Interviewer: The target is a dinitrogenase iron-molybdenum cofactor biosynthesis domain-containing protein, with this sequence: MQKLAIPTNGEQVASHFGRCPEFTIVEIEGDEIVKQQVIENPGHKPGFLPRFLNEKGVDFILAGGMGRKAVNLFDENNIEVVTGATGEIDTVIKSYLANSLETEEDICDHDHDDHDCDH

The starting design is a 67-residue minibinder: PSFYERVLRAIREQFRDAVRIELESARPNRLRFRVYTKDGRRYLVFAFRYRRGGFTLRIFALRRRRR

The predicted pose of the binder on its target:
């Protein structure tokens, strides 16, 4: 079973992970949704979201945008992160299940960096 | 074969034109790879292990930030 979280604003993917009012939580068995619910963002405690979502059993977060520090915190809490998701929640979920989701590259500082991005 | 070996084999079958496959993270039931193909495209590939020994792949095409 997978549990997927998507930062949510209305029926759309929220553009910023930390400013979203809600999270859509999707429980998936194989390629089928077994439960979908919306929960409140627990709010304004810095650094608590990765732990909070881990305690909810979240394995994976699809976000519109997320800073590198936050990505690292999710990784430390055993949550895989993909950024660059946009559009309607249901469409994004379908694309995720179909392995057809295109995303943006993770944030890379090569615009302001004297070094090549490492991999 | 191990979970890692089974997943790597599946990635090579899915991406026959892969020129580089990098393991970025490994957990007992999850792997994260970055795959580079000959045409310059890049992909994130996650493998999720089932309790009964199978696994599933979740694949994302990475888009460059260009206009």
């Amino acid at each position: 079973m997978q549990k997927l979280a998507i930062p949510t604003n209305g029926e759309q993917v929220a553009s910023h992970f930390g400013r979203c009012p809600e999270f859509t939580i999707v429980e998936i068995e194989g390629d089928e949704i077994v439960k979908q619910q919306v929960i409140e963002n627990p709010g304004h405690k810095p650094g608590f979201l990765p732990r909070f979502l881990n305690e909810k059993g979240v394995d994976f977060i699809l976000a519109g945008g997320m800073g590198r520090k936050a990505v690292n915190l999710f990784d430390e809490n055993n949550i895989e992160v993909v950024t660059g998701a946009t559009g309607e929640i249901d469409t994004v979920i379908k694309s995720y299940l179909a392995n057809s989701l295109e995303t943006e590259e993770d944030i890379c500082d090569h615009d302001h960096d004297d070094h090549d991005c490492d991999h | 074969p191990s979970f890692y070996e089974r997943v790597l084999r599946a990635i090579r079958e899915q991406f026959r034109d892969a020129v580089r496959i990098e393991l970025e993270s490994a957990r007992p039931n999850r792997l994260r790879f970055r795959v580079y193909t000959k045409d310059g495209r890049r992909y994130l590939v996650f493998a999720f292990r089932y309790r009964r020994g199978g696994f599933t792949l979740r694949i994302f095409a990475l888009r460059r930030r260009r206009r």

Where do they meet?

Designer: The binder's fourth strand and the following loop form backbone hydrogen bonds with target Asn99, Leu101 and Thr103. Binder Phe46, Phe48 and Phe60 cover a hydrophobic patch that includes the target's own Phe60, Val82 and Tyr96. Around it, binder arginines pair with target Asp31, Asp75 and Glu105. All structures and outcomes here are computed predictions, not laboratory measurements.

Interviewer: Call the best design so far the incumbent. If F46Y is the only difference from it, does binding stay the same?

Designer: Yes, it is predicted to stay about the same. On the binder's third strand, tyrosine preserves the ring's packing against target Phe60, Glu80 and Val82 and adds a hydrogen bond to the Val81 backbone. That brings no clear benefit, and a tie leaves the incumbent in place.

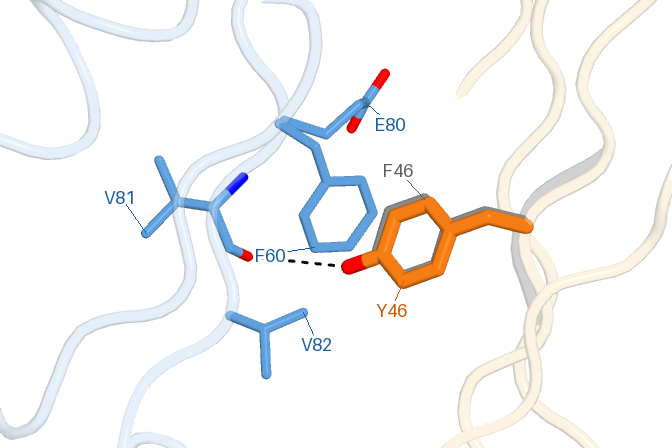
F46Y beside target Phe60, Glu80, Val81 and Val82, with the old side chain gray, the new one orange and target residues blue. Each close-up shows one of several predicted models, with close polar atoms joined by dashes; the text goes by what most predictions agree on, which may be fewer bonds.

Interviewer: Is the R27L mutant a stronger binder than the incumbent?

Designer: No, it is modelled as equivalent. Arg27, on the binder's first strand, forms a salt bridge with target Asp75 and hydrogen bonds to its backbone and to Asn78. Leucine only rests against Asn78. A new salt bridge from binder Arg30 to target Asp59 may compensate.

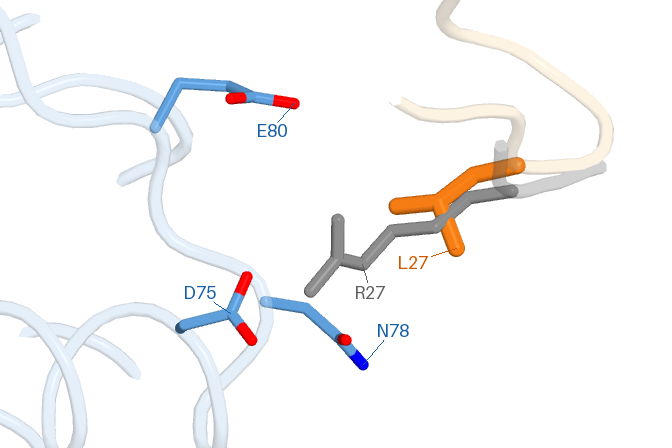
R27L with target Asp75, Asn78 and Glu80.

Interviewer: Does S25R tend to improve or spoil binding?

Designer: It improves predicted binding. Binder Ser25, also on the first strand, has no stable target contact, whereas arginine reaches target Asp75 to form a salt bridge. Its length and positive charge probably suit this acidic edge of the site. This mutant becomes the incumbent.

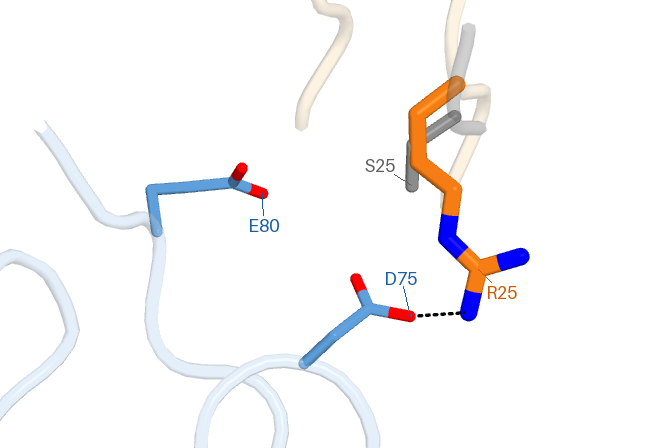
S25R with target Asp75 and Glu80.

Interviewer: With E13R as the only change, does binding hold steady?

Designer: Yes, the prediction is about the same. Position 13 lies in the binder's helix, where neither side chain keeps contact with the target. Positive charge without a partner seems to add little.

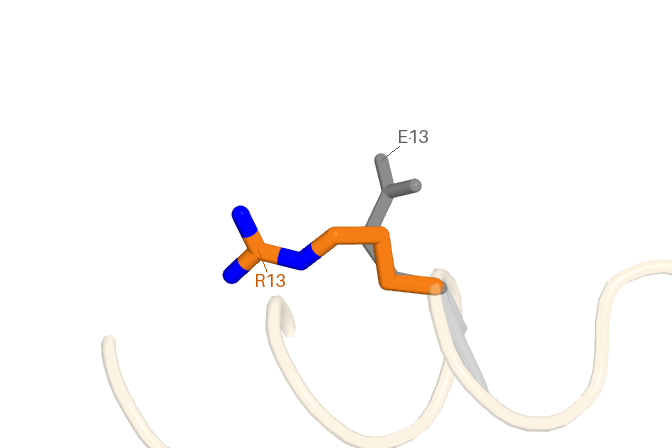
E13R, with no target residue near enough to draw.

Interviewer: Does R64P make a stronger binder?

Designer: No, an equivalent one by prediction. Neither arginine nor proline engages the target steadily from this spot in the binder's tail. Nearby, binder Arg63 gains packing against target Glu102, while binder Leu62 loses its contact with target Glu105.

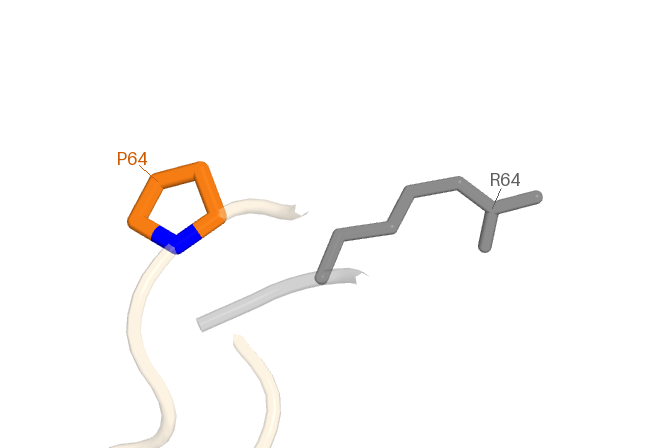
R64P, with no target residue in drawing range.

Interviewer: Does the F46R replacement help or harm binding?

Designer: It seems to do neither in the prediction. Arginine keeps the packing against target Phe60 and Glu80 and gives up Val82, but adds a salt bridge to Glu80 and a hydrogen bond to Tyr96. Binder Arg27 and Arg30 lose their own bridges to that glutamate, so gains and losses may cancel.

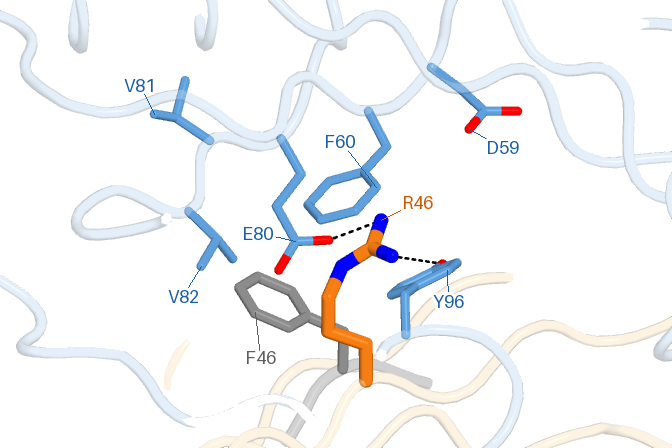
F46R among target Asp59, Phe60, Glu80, Val81, Val82 and Tyr96.

Interviewer: If only R58L is introduced, does binding remain the same?

Designer: No, predicted binding falls sharply. Arg58, on the binder's fourth strand, pairs with target Asp31, hydrogen bonds to Gln2 and the Gly30 backbone, and lies against Tyr96. The mutant cannot be placed reliably on the target, so its contacts are unknown. Leucine cannot supply those polar bonds, which suggests that the arginine is an anchor. It stays.

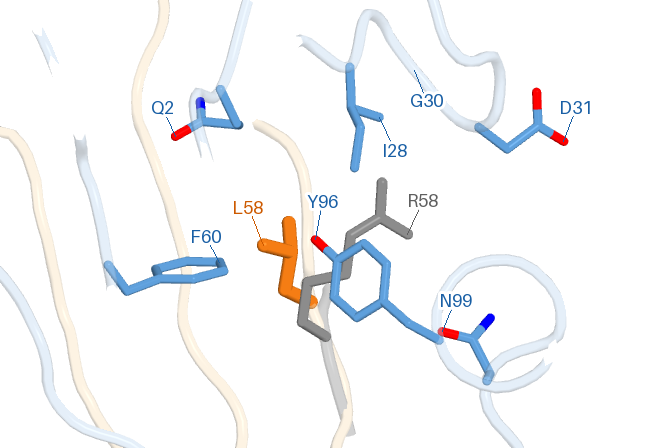
R58L with target residues including Gln2, Gly30, Asp31 and Tyr96.

Interviewer: Is the R27P mutant stronger than the incumbent?

Designer: No, it is computed to be equivalent. Proline only grazes target Glu80, giving up arginine's salt bridges to Asp75 and Glu80 and its hydrogen bonds. Proline usually suits strands poorly too, and the contacts don't explain why it is tolerated.

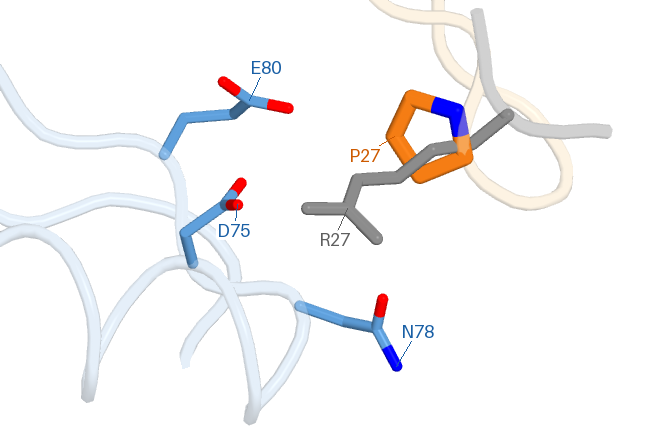
R27P with target Asp75, Asn78 and Glu80.

Interviewer: Do P1S and R52D together improve or spoil binding?

Designer: They improve it in the prediction, and both are carried forward. Each sits in a binder loop, without lasting target contact before or after. Binder Arg63 gains packing against target Glu102, and binder Phe48 loses it against target Glu80. That hardly explains the gain, and neither replacement can be credited alone.

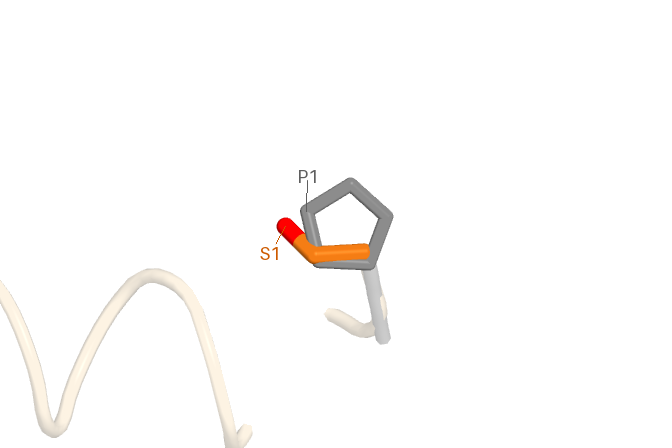
P1S, with no target residue close enough to show.

Interviewer: Would R65H alone leave binding unchanged?

Designer: Yes, roughly so, as modelled. In the binder's tail, Arg65 has no steady partner, and histidine merely brushes target Glu104, so there seems little to lose or gain.

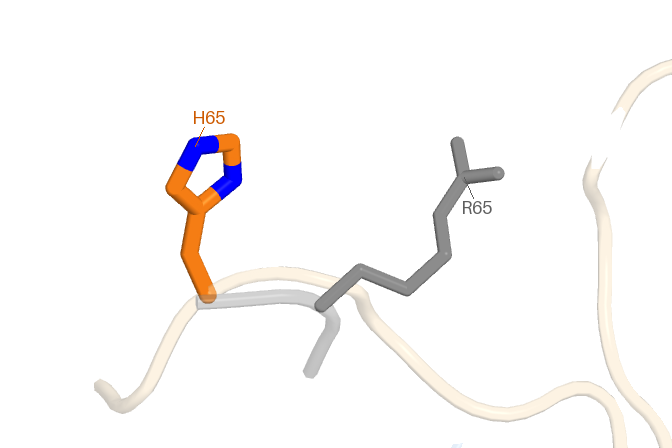
R65H, with the old binder laid onto the new pose and no target residue near enough to draw.

Interviewer: Is the Y50K mutant a stronger binder?

Designer: No, it is expected to be equivalent. Tyr50, on the binder's third strand, only skims target Met1 and Gly30, and lysine finds no regular partner. The ring probably contributes little there.

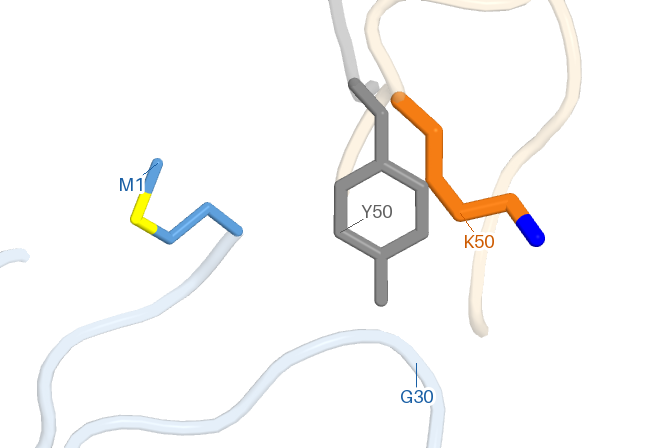
Y50K with target Met1 and Gly30.

Interviewer: On the present incumbent, does R64P help or hurt?

Designer: Again it seems to do neither to predicted binding. Position 64 remains without a stable contact. Binder Arg65 picks up a salt bridge with target Glu105, to no evident advantage.

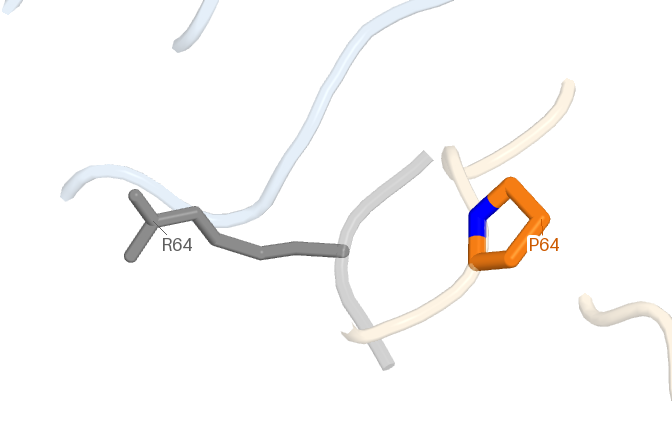
R64P, with the old binder overlaid on the new pose and no target residue in range.

Interviewer: If R64P and R66H come together, does binding stay the same?

Designer: Yes, about the same by prediction. Neither tail position holds the target before or after. Target Glu105 exchanges binder Arg42 for binder Arg32 as a salt bridge partner, plausibly an even trade.

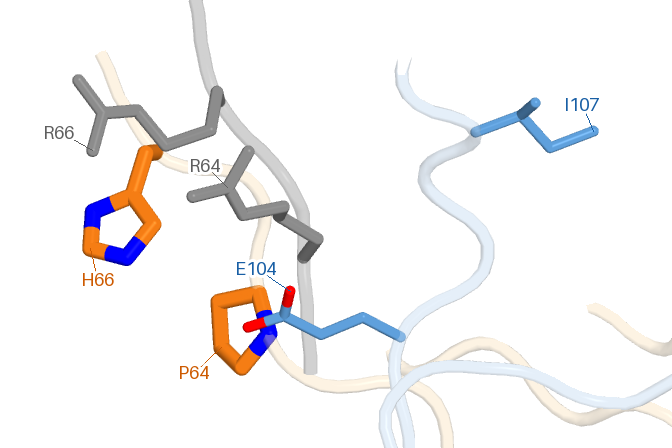
R64P and R66H with target Glu104 and Ile107.

Interviewer: Does R27I give a stronger binder than the incumbent?

Designer: No, it is predicted to be weaker, so Arg27 stays. Isoleucine retains packing against target Asn78 but loses the hydrogen bonds and the salt bridges to Asp75 and Glu80. Yet leucine and proline give up polar contacts here without penalty in earlier incumbents, so that loss alone cannot explain it. Isoleucine's branched shape or the changed background may matter.

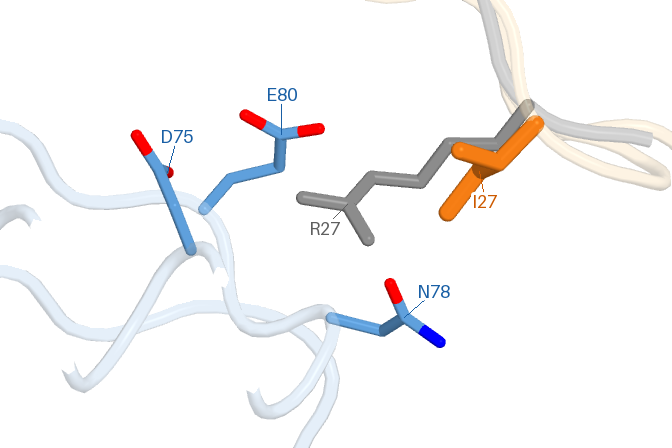
R27I with target Asp75, Asn78 and Glu80.

Interviewer: Does combining F60L and L62A tend to improve or spoil binding?

Designer: Neither, according to the prediction. On the binder's fourth strand, Leu60 keeps contact with target Val82 and Leu101 but loses the ring's contacts with target Phe60 and Tyr96. Binder Ala62 meets target Glu105 as leucine does, and binder Arg63 gains a backbone hydrogen bond to that glutamate. The separate effects are unresolved, and neither replacement is kept.

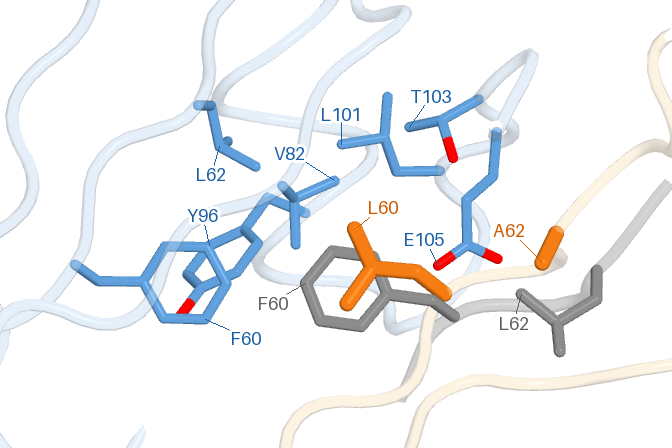
F60L and L62A with target residues including Phe60, Val82, Tyr96, Leu101 and Glu105.

Interviewer: If F60I is the sole difference, does binding remain the same?

Designer: No, it is predicted to increase, and this mutant becomes the incumbent. Isoleucine keeps the packing against target Val82, Tyr96 and Leu101, and trades target Phe60 for Thr103. Branching close to the backbone favors strands, so it may support the pairing with the target while still fitting the hydrophobic patch.

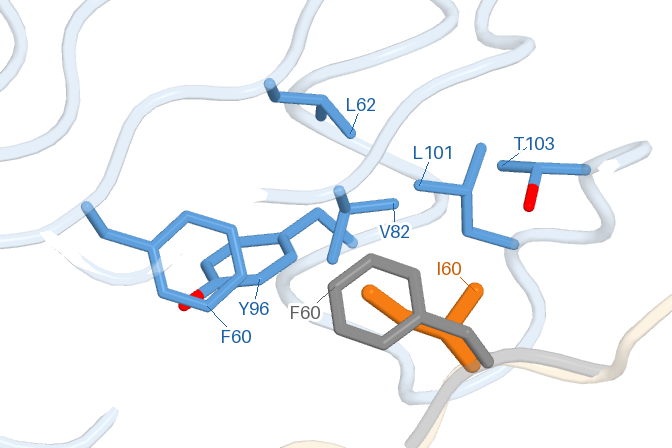
F60I among target Phe60, Leu62, Val82, Tyr96, Leu101 and Thr103.

Interviewer: Is a mutant with I59Q and I60L stronger?

Designer: No, it is modelled as weaker and is set aside. Binder Gln59 preserves isoleucine's packing and backbone hydrogen bond with target Asn99, though binder Leu57 loses its bond there. Binder Leu60 retains target Leu101 but loses Val82, Tyr96 and Thr103. Poorer packing is a plausible cause, but the two replacements aren't separated.

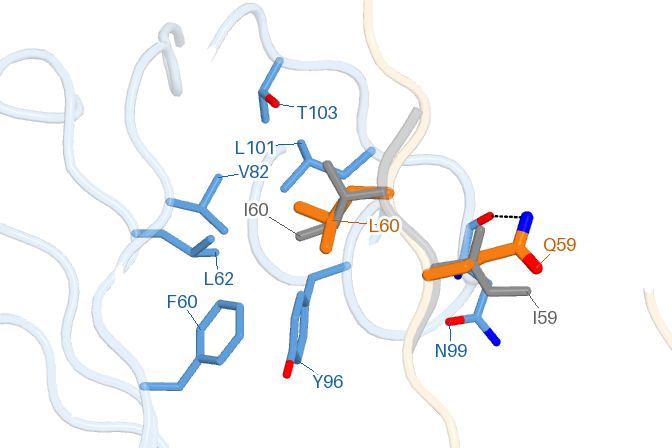
I59Q and I60L with target residues including Val82, Tyr96, Asn99, Leu101 and Thr103.

Interviewer: Does R65H improve or spoil binding in this incumbent?

Designer: It seems to do neither, as computed. Histidine now hydrogen bonds to target Glu104, where arginine has no persistent contact. A bond from a presumably mobile tail may be worth little, and Arg65 remains.

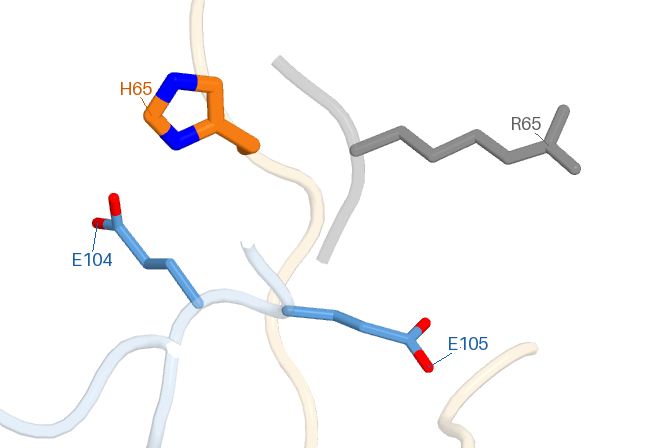
R65H with target Glu104 and Glu105, the old binder laid onto the new pose.

Interviewer: With just F46K, is binding unchanged?

Designer: No, predicted binding decreases. Lysine keeps contact with target Phe60 and Glu80 and forms a salt bridge to the latter, but loses Val82. Binder Arg27 also loses contacts with target Asp75, Asn78 and Glu80. Arginine at 46 loses Val82 too and still ties, so perhaps its flat end group and bond to target Tyr96 compensate in a way lysine cannot.

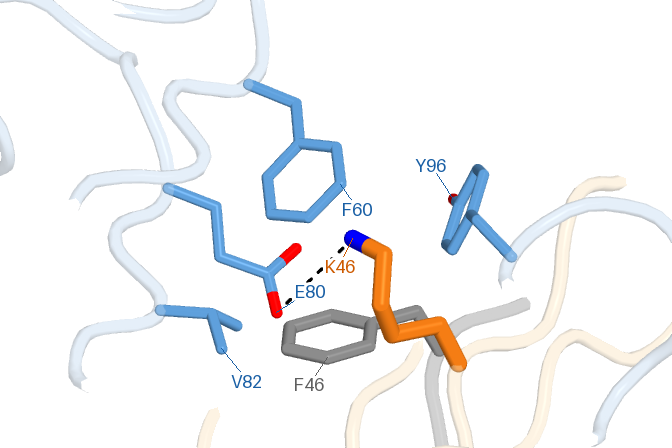
F46K with target Phe60, Glu80, Val82 and Tyr96.

Interviewer: Which design is best overall?

Designer: The one carrying P1S, S25R, R52D and F60I. It is predicted to bind far better than the start, with a confidently modelled interface. Its sequence is: SSFYERVLRAIREQFRDAVRIELERARPNRLRFRVYTKDGRRYLVFAFRYRDGGFTLRIIALRRRRR

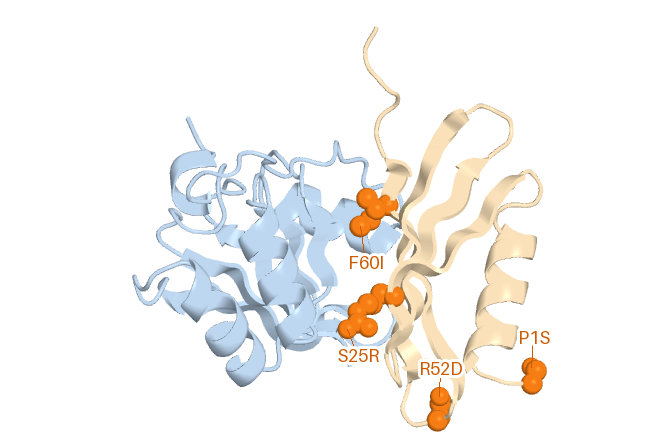
The final complex, with the target pale blue, the binder pale orange and side chains that differ from the start as orange spheres.

Interviewer: What does this target want from a binder?

Designer: The predictions favor a strand whose backbone, from binder Leu57 through to Arg63, bonds to target Asn99, Leu101 and Thr103. Over the hydrophobic patch they favor isoleucine at binder position 60 and a flat group at 46, where phenylalanine, tyrosine and arginine all serve.

Around that patch, they favor arginines that reach acidic partners: binder Arg58 at target Asp31, binder Arg25 and Arg27 at target Asp75, binder Arg30 at target Glu80, and binder Arg34 and Arg42 at target Glu105. The case for positions 30, 34 and 42 rests on modelled contacts alone. The P1S and R52D pair is favored too, for unclear reasons.

They argue most strongly against leucine at 58, and also against lysine at 46, isoleucine at 27, and glutamine at 59 combined with leucine at 60. The replacements at binder positions 13, 50 and 64 to 66 offer no clear predicted gain, even when a new contact appears.